# A minibinder against a RadC-like JAB domain-containing protein

The target, a RadC-like JAB domain-containing protein from Microbacteriaceae: MCGDRALRGGSSSTTEAEAEFRTDCVSGPPGRPPRRQAGVMNPETLREHTLEGDDDLRDVLELLLQQANQRQLWLLFIDGRGRIGEPLMPMADYPEDPLEAVTTEDLGEVTHAHLLSQRIGMLRELTGNAAVVLVWERVGGEVVEDDVRVWARAMKRQAALLGIPLRAQFLLHDHGVRRLHADDVV

The starting minibinder, 67 residues long: MTLKEIEKKYGISLEDLKKADTAWDILDQVAKIAEKIKNNEDFLEFMKDLKEADPELYKKLKKVFFS

Co-folded model of the target and the binder:
């Protein structure tokens, strides 16, 4: 259930308010503020957690990234033991059009999506990670729109062409993190 | 170890990393580093050396590793 988000400058108390900002689409009680789970874990603590599937990854990403406040791509990796690896890279300056051409010294003329995929692949190998995760942050609701869809589709295609192990892509929106499935990026 | 000694030890130039202002530019500089430092162990040693020699440049590169 879509719920929970930390309010900036919101409550001055850590005991809880109710409640409340969970991401769900479950409807019992609708999306609520955070439960008394821990507040924020820092990235080093989360790095030692072994992920038990993509629902677990989504939950960890919600704790790590919380909710959208700008247009930004998050680059993350998964190590060989199934934990979030290094690096974690926010990229607010990524281009609007993944298919626009750019000329590079090492790759010649390629699209922005191709360039980004090549750089991610090199970084994955350099850092010894097993897989890549992308999180597309933008202010708005949980419905996938063309701004995210075109980038996510392009990156899925490039990862397939280049043999990059793209484990999952997500949308970070006003109320949390949602996984992007094949239907979302067609 | 000085920044010049790091450049000599690892066979890289860090001049363009110093100039990089955007995450895209920093990612491009990681590609240059990856051409010379081909494995994770050497990369970790490079990051340790860089942190000691130039903490501000280390922080710039570290933005891609954990904030």
């Amino acid at each position: 259930m879509c719920g929970d988000r930390a309010l900036r400058g919101g409550s001055s108390s850590t005991t809880e308010a109710e409640a409340e900002f969970r991401t769900d689409c479950v409807s019992g009680p609708p999306g609520r503020p955070p439960r008394r789970q821990a507040g924020v874990m820092n990235p080093e603590t989360l790095r030692e957690h072994t992920l038990e599937g993509d629902d677990d990854l989504r939950d960890v990403l919600e704790l790590l990234l919380q909710q959208a406040n700008q247009r930004q791509l998050w680059l993350l990796f998964i190590d060989g033991r199934g934990r979030i690896g290094e690096p974690l890279m926010p990229m607010a300056d990524y281009p609007e059009d993944p298919l626009e051409a750019v000329t590079t010294e090492d790759l010649g003329e390629v699209t922005h999506a191709h360039l980004l995929s090549q750089r991610i692949g090199m970084l994955r190998e350099l850092t010894g990670n097993a897989a890549v995760v992308l999180v597309w942050e933008r202010v708005g609701g949980e419905v996938v729109e063309d701004d995210v869809r075109v980038w996510a589709r392009a990156m899925k295609r490039q990862a397939a062409l280049l043999g990059i192990p793209l484990r999952a892509q997500f949308l970070l929106h006003d109320h949390g993190v949602r996984r992007l499935h094949a239907d979302d990026v067609v | 170890m000085t920044l010049k000694e790091i450049e000599k030890k690892y066979g890289i130039s860090l001049e363009d990393l110093k100039k990089a202002d955007t995450a895209w530019d920093i990612l491009d500089q990681v590609a240059k580093i990856a051409e010379k430092i081909k494995n994770n162990e050497d990369f970790l040693e490079f990051m340790k050396d860089l942190k000691e020699a130039d903490p501000e440049l280390y922080k710039k590169l570290k933005k891609v590793f954990f904030s």

The site combined a target helix, which presented L116, R119, M122, L123 and L126, with a strand carrying M89 and M91. Much of this surface was hydrophobic, but R119 put a positive charge in it, and the loops beyond the strand held Y94, P95 and the acidic D93, E105 and D106. The starting binder lay against the site mainly through its helix 3, using A23, W24, L27, D28, A31 and A34, with further contacts from helices 4 and 5.

All structures and binding changes described here were computed, and none was measured. Each variant was made from the best design up to that point, called the parent sequence, and compared with it.

## Helix 3 and the binder's C-terminus

The W24→Y variant was predicted to gain affinity for the target. The tryptophan had rested against target M91, Y94, P95 and L116, and tyrosine kept those partners while adding D93. Binder T22 also came against D93, and binder K32 moved near the like charge of target R119. The smaller ring may have let this end of helix 3 settle closer to the target loop. The substitution was carried forward.

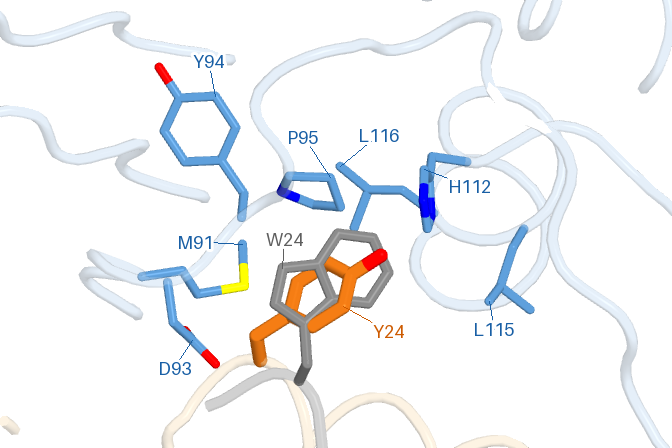
W24→Y, with the old side chain in gray, the new one in orange, and target residues including M91, D93, Y94, P95 and L116 in blue. These views use one predicted model apiece and draw its polar contacts as dashes; the text goes by what most predictions agree on, which may be fewer bonds.

Bearing the K32→N and S67→I substitutions, the binder was expected to bind less strongly. K32 had lain against target E105 and R119 and formed a salt bridge with E105, whereas asparagine made no lasting contact. At the C-terminus, isoleucine exchanged the serine's glancing contacts with target L88 and P90 for packing against R47. Binder A34 and F66 picked up target M122 and L88, respectively, and binder E35 was no longer close to the like charge of target D106. The lost salt bridge plausibly outweighed these gains, though the effects of the two substitutions could not be separated.

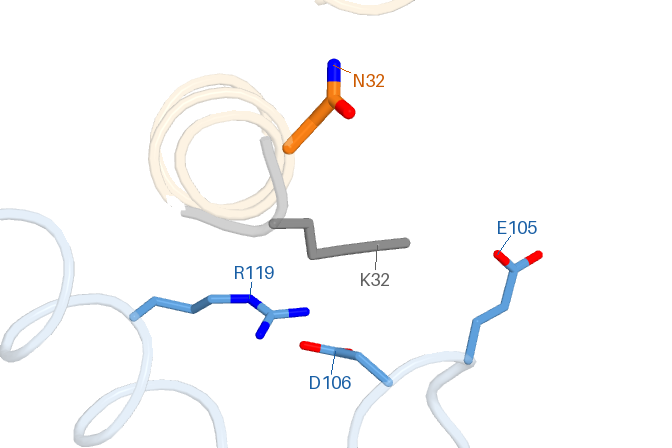
K32→N beside target E105, D106 and R119.

The binder with L27→Y came out as a weaker predicted hit than the parent sequence. Leucine had sat between the target's strand and helix, touching M89, M91, R119 and L123. The variant could not be placed reliably, so its contacts were unknown. A rigid ring tipped with a hydroxyl was probably hard to accommodate among these largely nonpolar surfaces.

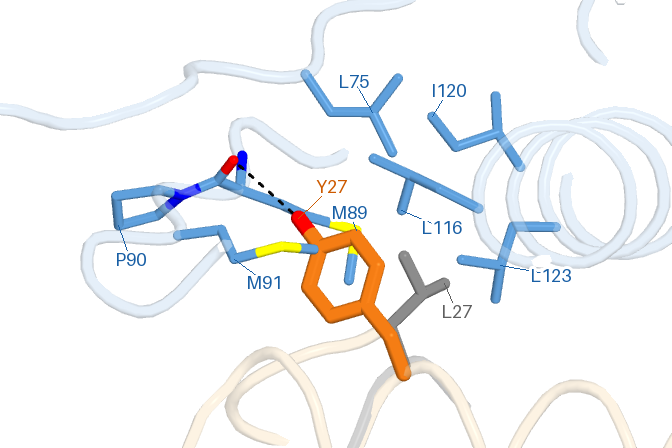
L27→Y among target L75, M89, M91, L116, I120 and L123.

Per the model, I37→L probably left recognition of the target intact. Although position 37 belonged to helix 3, neither side chain made a persistent contact with the target, and exchanging one hydrophobic isomer for another there would be expected to matter little. The parent sequence kept its isoleucine.

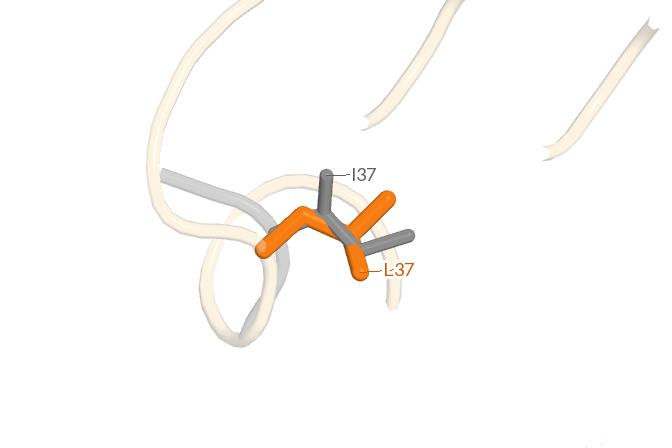
I37→L, with the old binder laid onto the new pose and no target residue near enough to draw.

## Helix 4, the loops and the face of helix 3

F43→S together with S67→N produced looser predicted binding than the parent sequence. F43, on helix 4, had covered target L126, which serine only grazed. At binder position 67, asparagine lost even the light contacts with target L88 and P90, and the salt bridge from binder K32 to target E105 also disappeared. Uncovering a hydrophobic leucine was a reasonable explanation, but no variant tested F43→S alone.

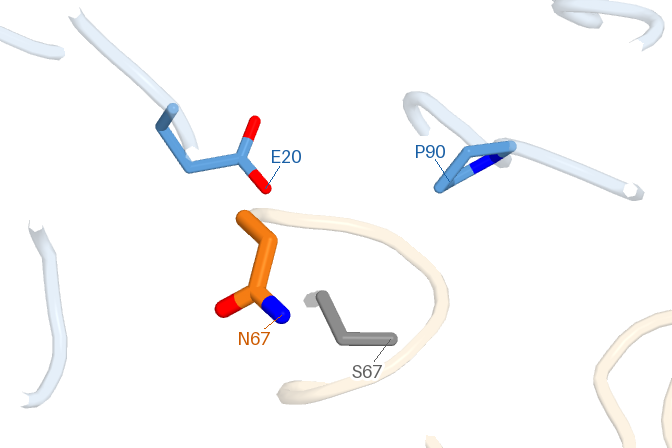
S67→N with target E20 and P90.

The pair I12→L and Y24→P was, by prediction, a large setback. Binder I12 lay in a loop with no regular target partner, while Y24 had engaged target M91, D93, Y94, P95 and L116. No dependable complex emerged for the variant. Proline was the likelier cause, since it removes the aromatic surface and restricts the backbone, although an effect of the loop substitution could not be excluded.

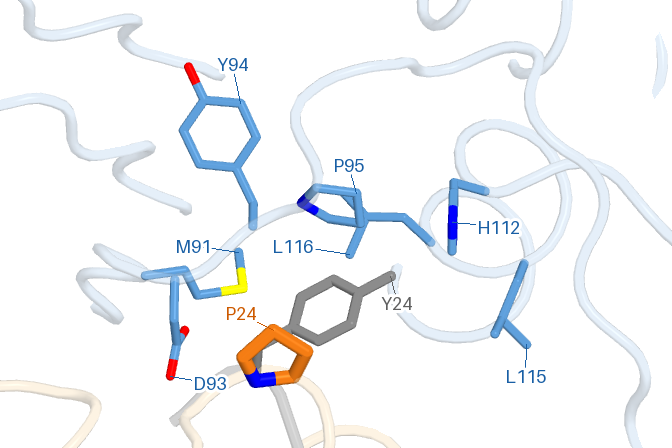
Y24→P facing target M91, D93, Y94, P95 and L116.

The K32→E variant was computed to lose affinity. It put a negative charge where lysine had paired with target E105, and the model no longer settled on a binding mode. Glutamate might have been attractive to the neighboring target R119, but the result suggested that the acidic loop mattered more at this position. That reading also fitted the earlier variant containing N32.

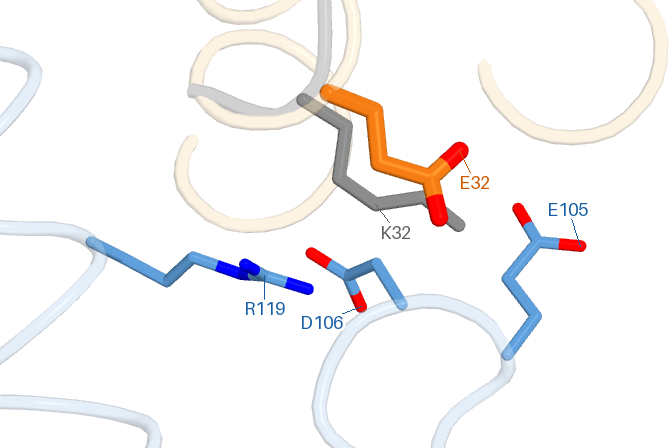
K32→E near target E105, D106 and R119, with the variant laid onto the earlier design's pose.

With the Y24→H substitution, the binder was predicted to bind far less strongly. Its placement became uncertain, leaving nothing to compare with the tyrosine's contacts. Histidine is aromatic, but smaller and more polar than tyrosine or tryptophan. Taken together, the residues tried here suggested that the patch around target M91, P95 and L116 needed a broad, mostly nonpolar ring.

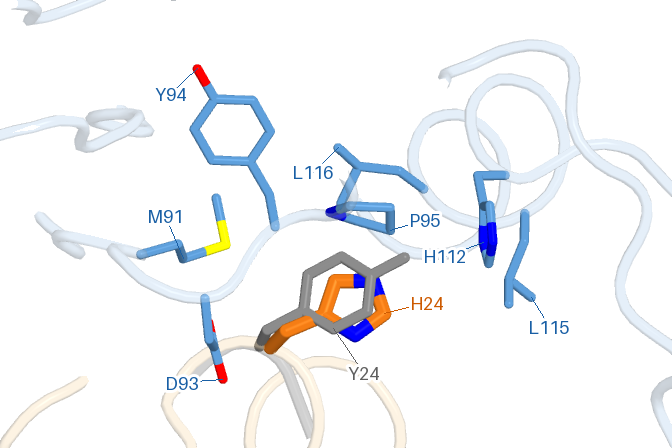
Y24→H opposite target M91, D93, Y94, P95 and L116.

The binder carrying A34→F was a weaker hit in the model than the parent sequence. Alanine had rested directly on target L126, and the phenylalanine variant gave no trustworthy arrangement. Hydrophobic neighbors did not guarantee room for a larger hydrophobic residue: where a methyl group already reached the target helix, a phenyl ring probably crowded it.

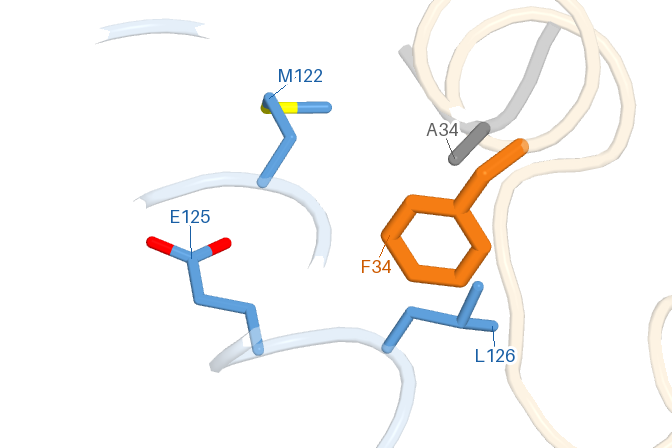
A34→F alongside target M122, E125 and L126.

According to the model, A31→L severely impaired recognition of the target. A31, about one helical turn from A34, had fitted against target R119 and M122. With leucine there, the binder found no well-defined position. The two alanine results suggested that helix 3 ran very close to the target helix along this stretch, so that added bulk would push them apart.

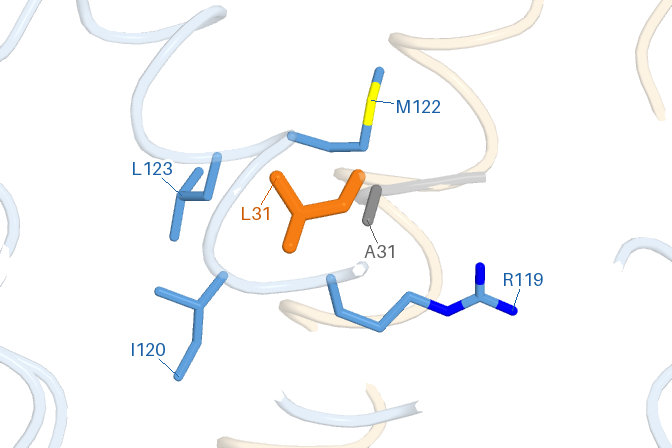
A31→L against target R119, I120, M122 and L123, with the variant laid onto the earlier design's pose.

Compared with the parent sequence, T22→Y produced much looser computed binding. The threonine, in the loop leading into helix 3, had both touched target D93 and hydrogen-bonded to it. The variant's geometry was unresolved. Tyrosine also has a hydroxyl, but holds it much farther from the backbone and probably could not reproduce that short-range interaction.

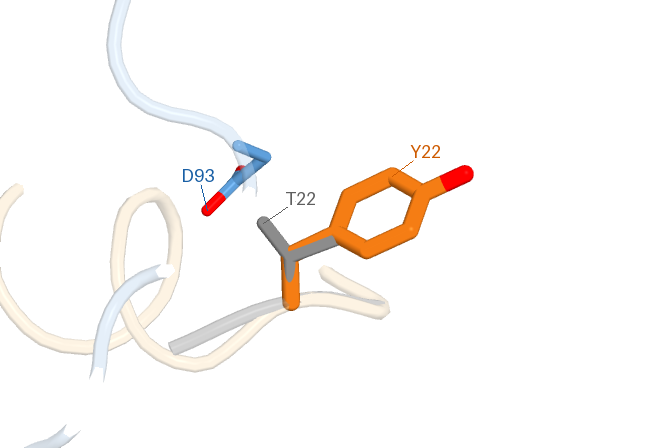
T22→Y beside target D93, with the variant laid onto the earlier design's pose.

## Helix 5 and the middle of helix 3

F65→L was modelled as an improvement. Phenylalanine, on helix 5, had contacted target P87 and L123, whereas leucine lay against M89. The position stayed hydrophobic, and a smaller, branched side chain may have fitted more easily, though the exchange of partners did not by itself explain the gain. L65 joined Y24 in the parent sequence.

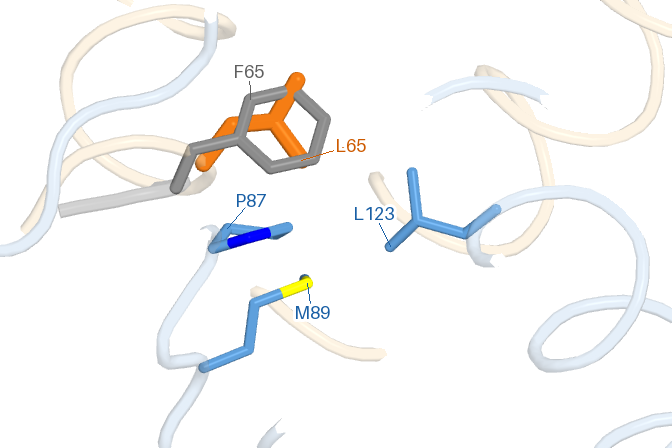
F65→L with target P87, M89 and L123, the old binder laid onto the new pose.

The E35→Y variant was expected to gain affinity. Glutamate had packed only against target M122, and tyrosine kept that contact while reaching D106 and L107. Nearby, binder D28 gained a backbone hydrogen bond with target R119, and binder K32 came against D106 and was no longer close to the charge of R119. The ring probably helped by covering nonpolar surface between the target's helix and loop, while also removing a negative charge from an acidic neighborhood. This substitution was kept too.

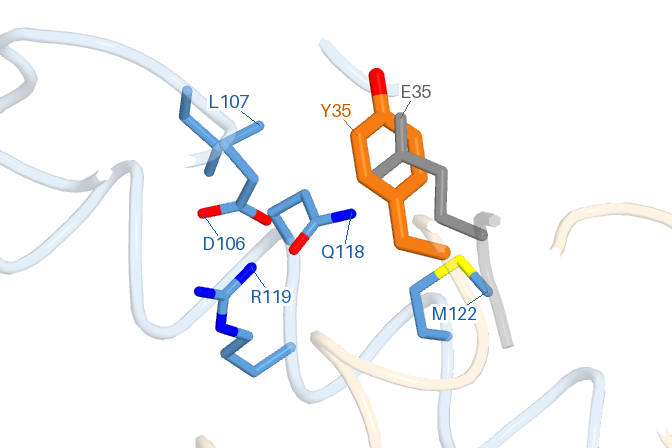
E35→Y among target D106, L107, Q118, R119 and M122.

Bearing L27→F, the binder bound far less strongly in the prediction. Leucine had contacted target M91, R119 and L123. Phenylalanine touched these as well as L75, M89, L116 and I120, but the binder shifted on the target. Reaching more residues therefore did not mean a better fit. As with tyrosine at this position, the ring may have been too bulky to enter without disturbing the rest of the interface.

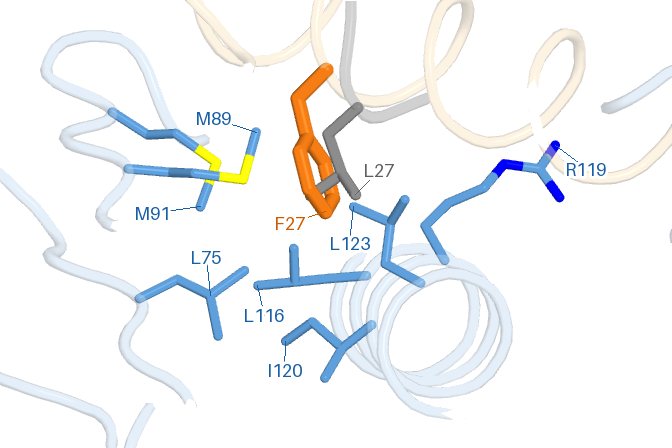
L27→F surrounded by target L75, M89, M91, L116, R119, I120 and L123.

The binder with D28→W was a much weaker predicted hit than the parent sequence. Aspartate had held target R119 through a salt bridge and a backbone hydrogen bond, and the tryptophan variant could not be positioned with any certainty. The substitution removed the arginine's charge partner and added a large ring, and either change could have been costly.

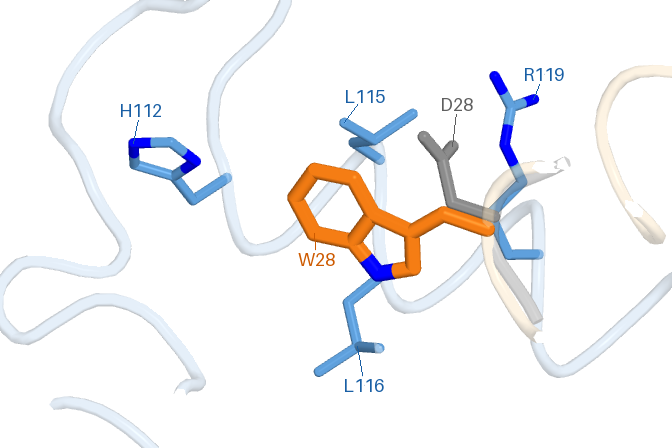
D28→W next to target H112, L115, L116 and R119.

## The edges of the interface and the helix-to-helix contact

Per the model, T22→H probably impaired recognition of the target. Histidine still touched target D93 but lost the hydrogen bond, and the binder moved, with its A23 coming against target M91. Both replacements for T22 thus pointed to a preference for a short side chain able to donate a hydrogen bond to the aspartate.

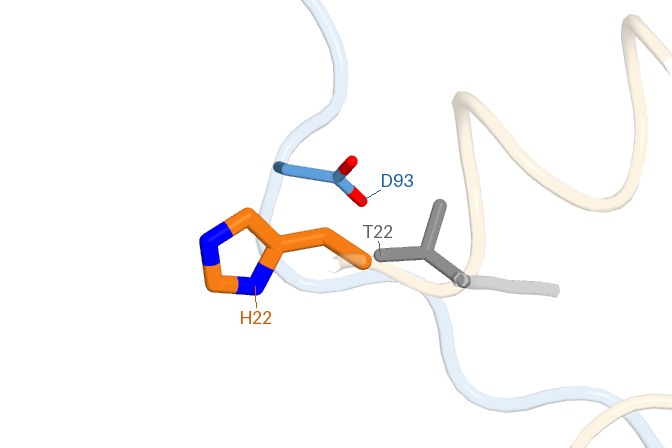
T22→H beside target D93.

A31→G together with N40→E produced tighter predicted binding than the parent sequence. Glycine only brushed target R119 and M122, where alanine had packed against them. Binder N40 had touched target T127 in the starting design but by now had no stable partner, and glutamate found none either. Glycine may have eased a tight approach between the helices, in keeping with the leucine result, or the new charge may have acted at a distance. The contacts did not settle the matter, and both substitutions were carried forward.

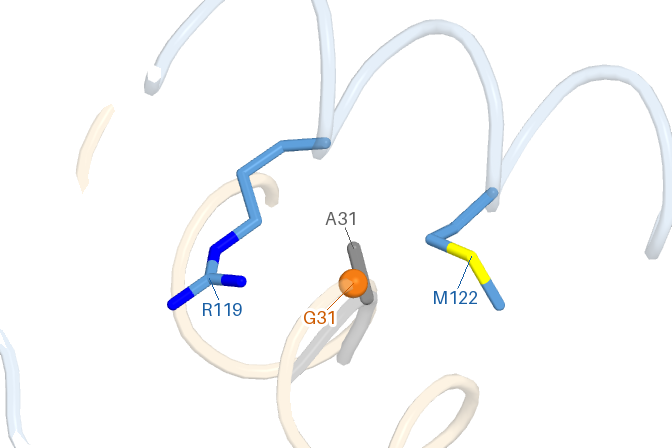
A31→G opposite target R119 and M122.

S67→G was, by prediction, likely a wash. The terminal serine had made only a faint contact with target P87, and glycine made no consistent one. The binder's placement changed somewhat, but this side chain appeared to contribute little, and the parent sequence retained serine.

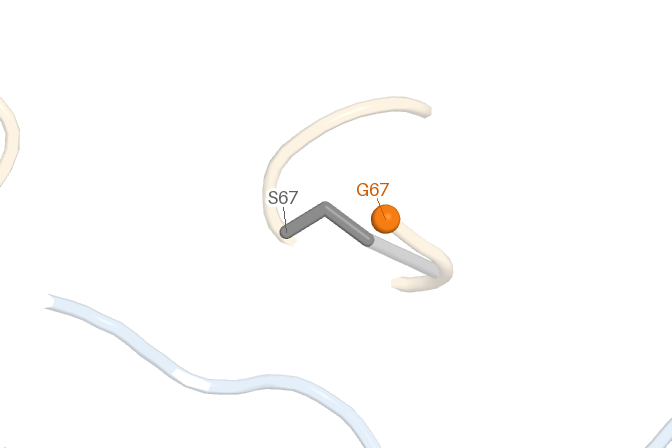
S67→G, with the old binder laid onto the new pose and no target residue near enough to draw.

## The interface as a whole

The best design combined W24→Y, A31→G, E35→Y, N40→E and F65→L. It was predicted to bind far better than the starting design, and its interface was modelled with confidence.

Its sequence: MTLKEIEKKYGISLEDLKKADTAYDILDQVGKIAYKIKNEEDFLEFMKDLKEADPELYKKLKKVLFS

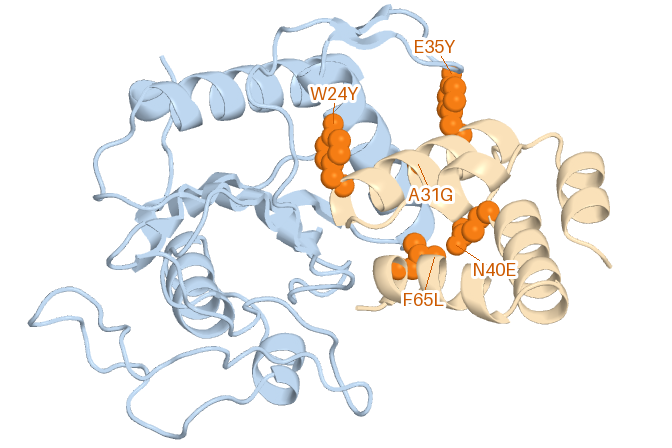
The whole final complex, with the target in pale blue, the binder in pale orange and the side chains that differ from the start as orange spheres.

The predictions favored an interface carried by binder helix 3, with side chains matched to the available space. Tyrosine was the best residue tried at position 24, against target M91, D93, Y94, P95 and L116, and it also suited position 35, across target D106, L107 and M122. Between them, the preference was for leucine at 27 and very small residues at 31 and 34. Hydrophobic residues on the other helices completed the final interface, with binder V64 on target M89, and binder F43 and, by then, L65 on target L126.

The favored polar residues each had a specific partner: binder T22 hydrogen-bonded to target D93, binder D28 paired with target R119, and binder K32 paired with target E105, as did binder K36 in the final design. The substitutions tried alone at binder positions 37 and 67 made little difference. What the predictions argued against in the binder was a ring at 22, 27, 28 or 34, added bulk at 31, a negative charge at 32, and the loss of a broad, mostly nonpolar ring at 24.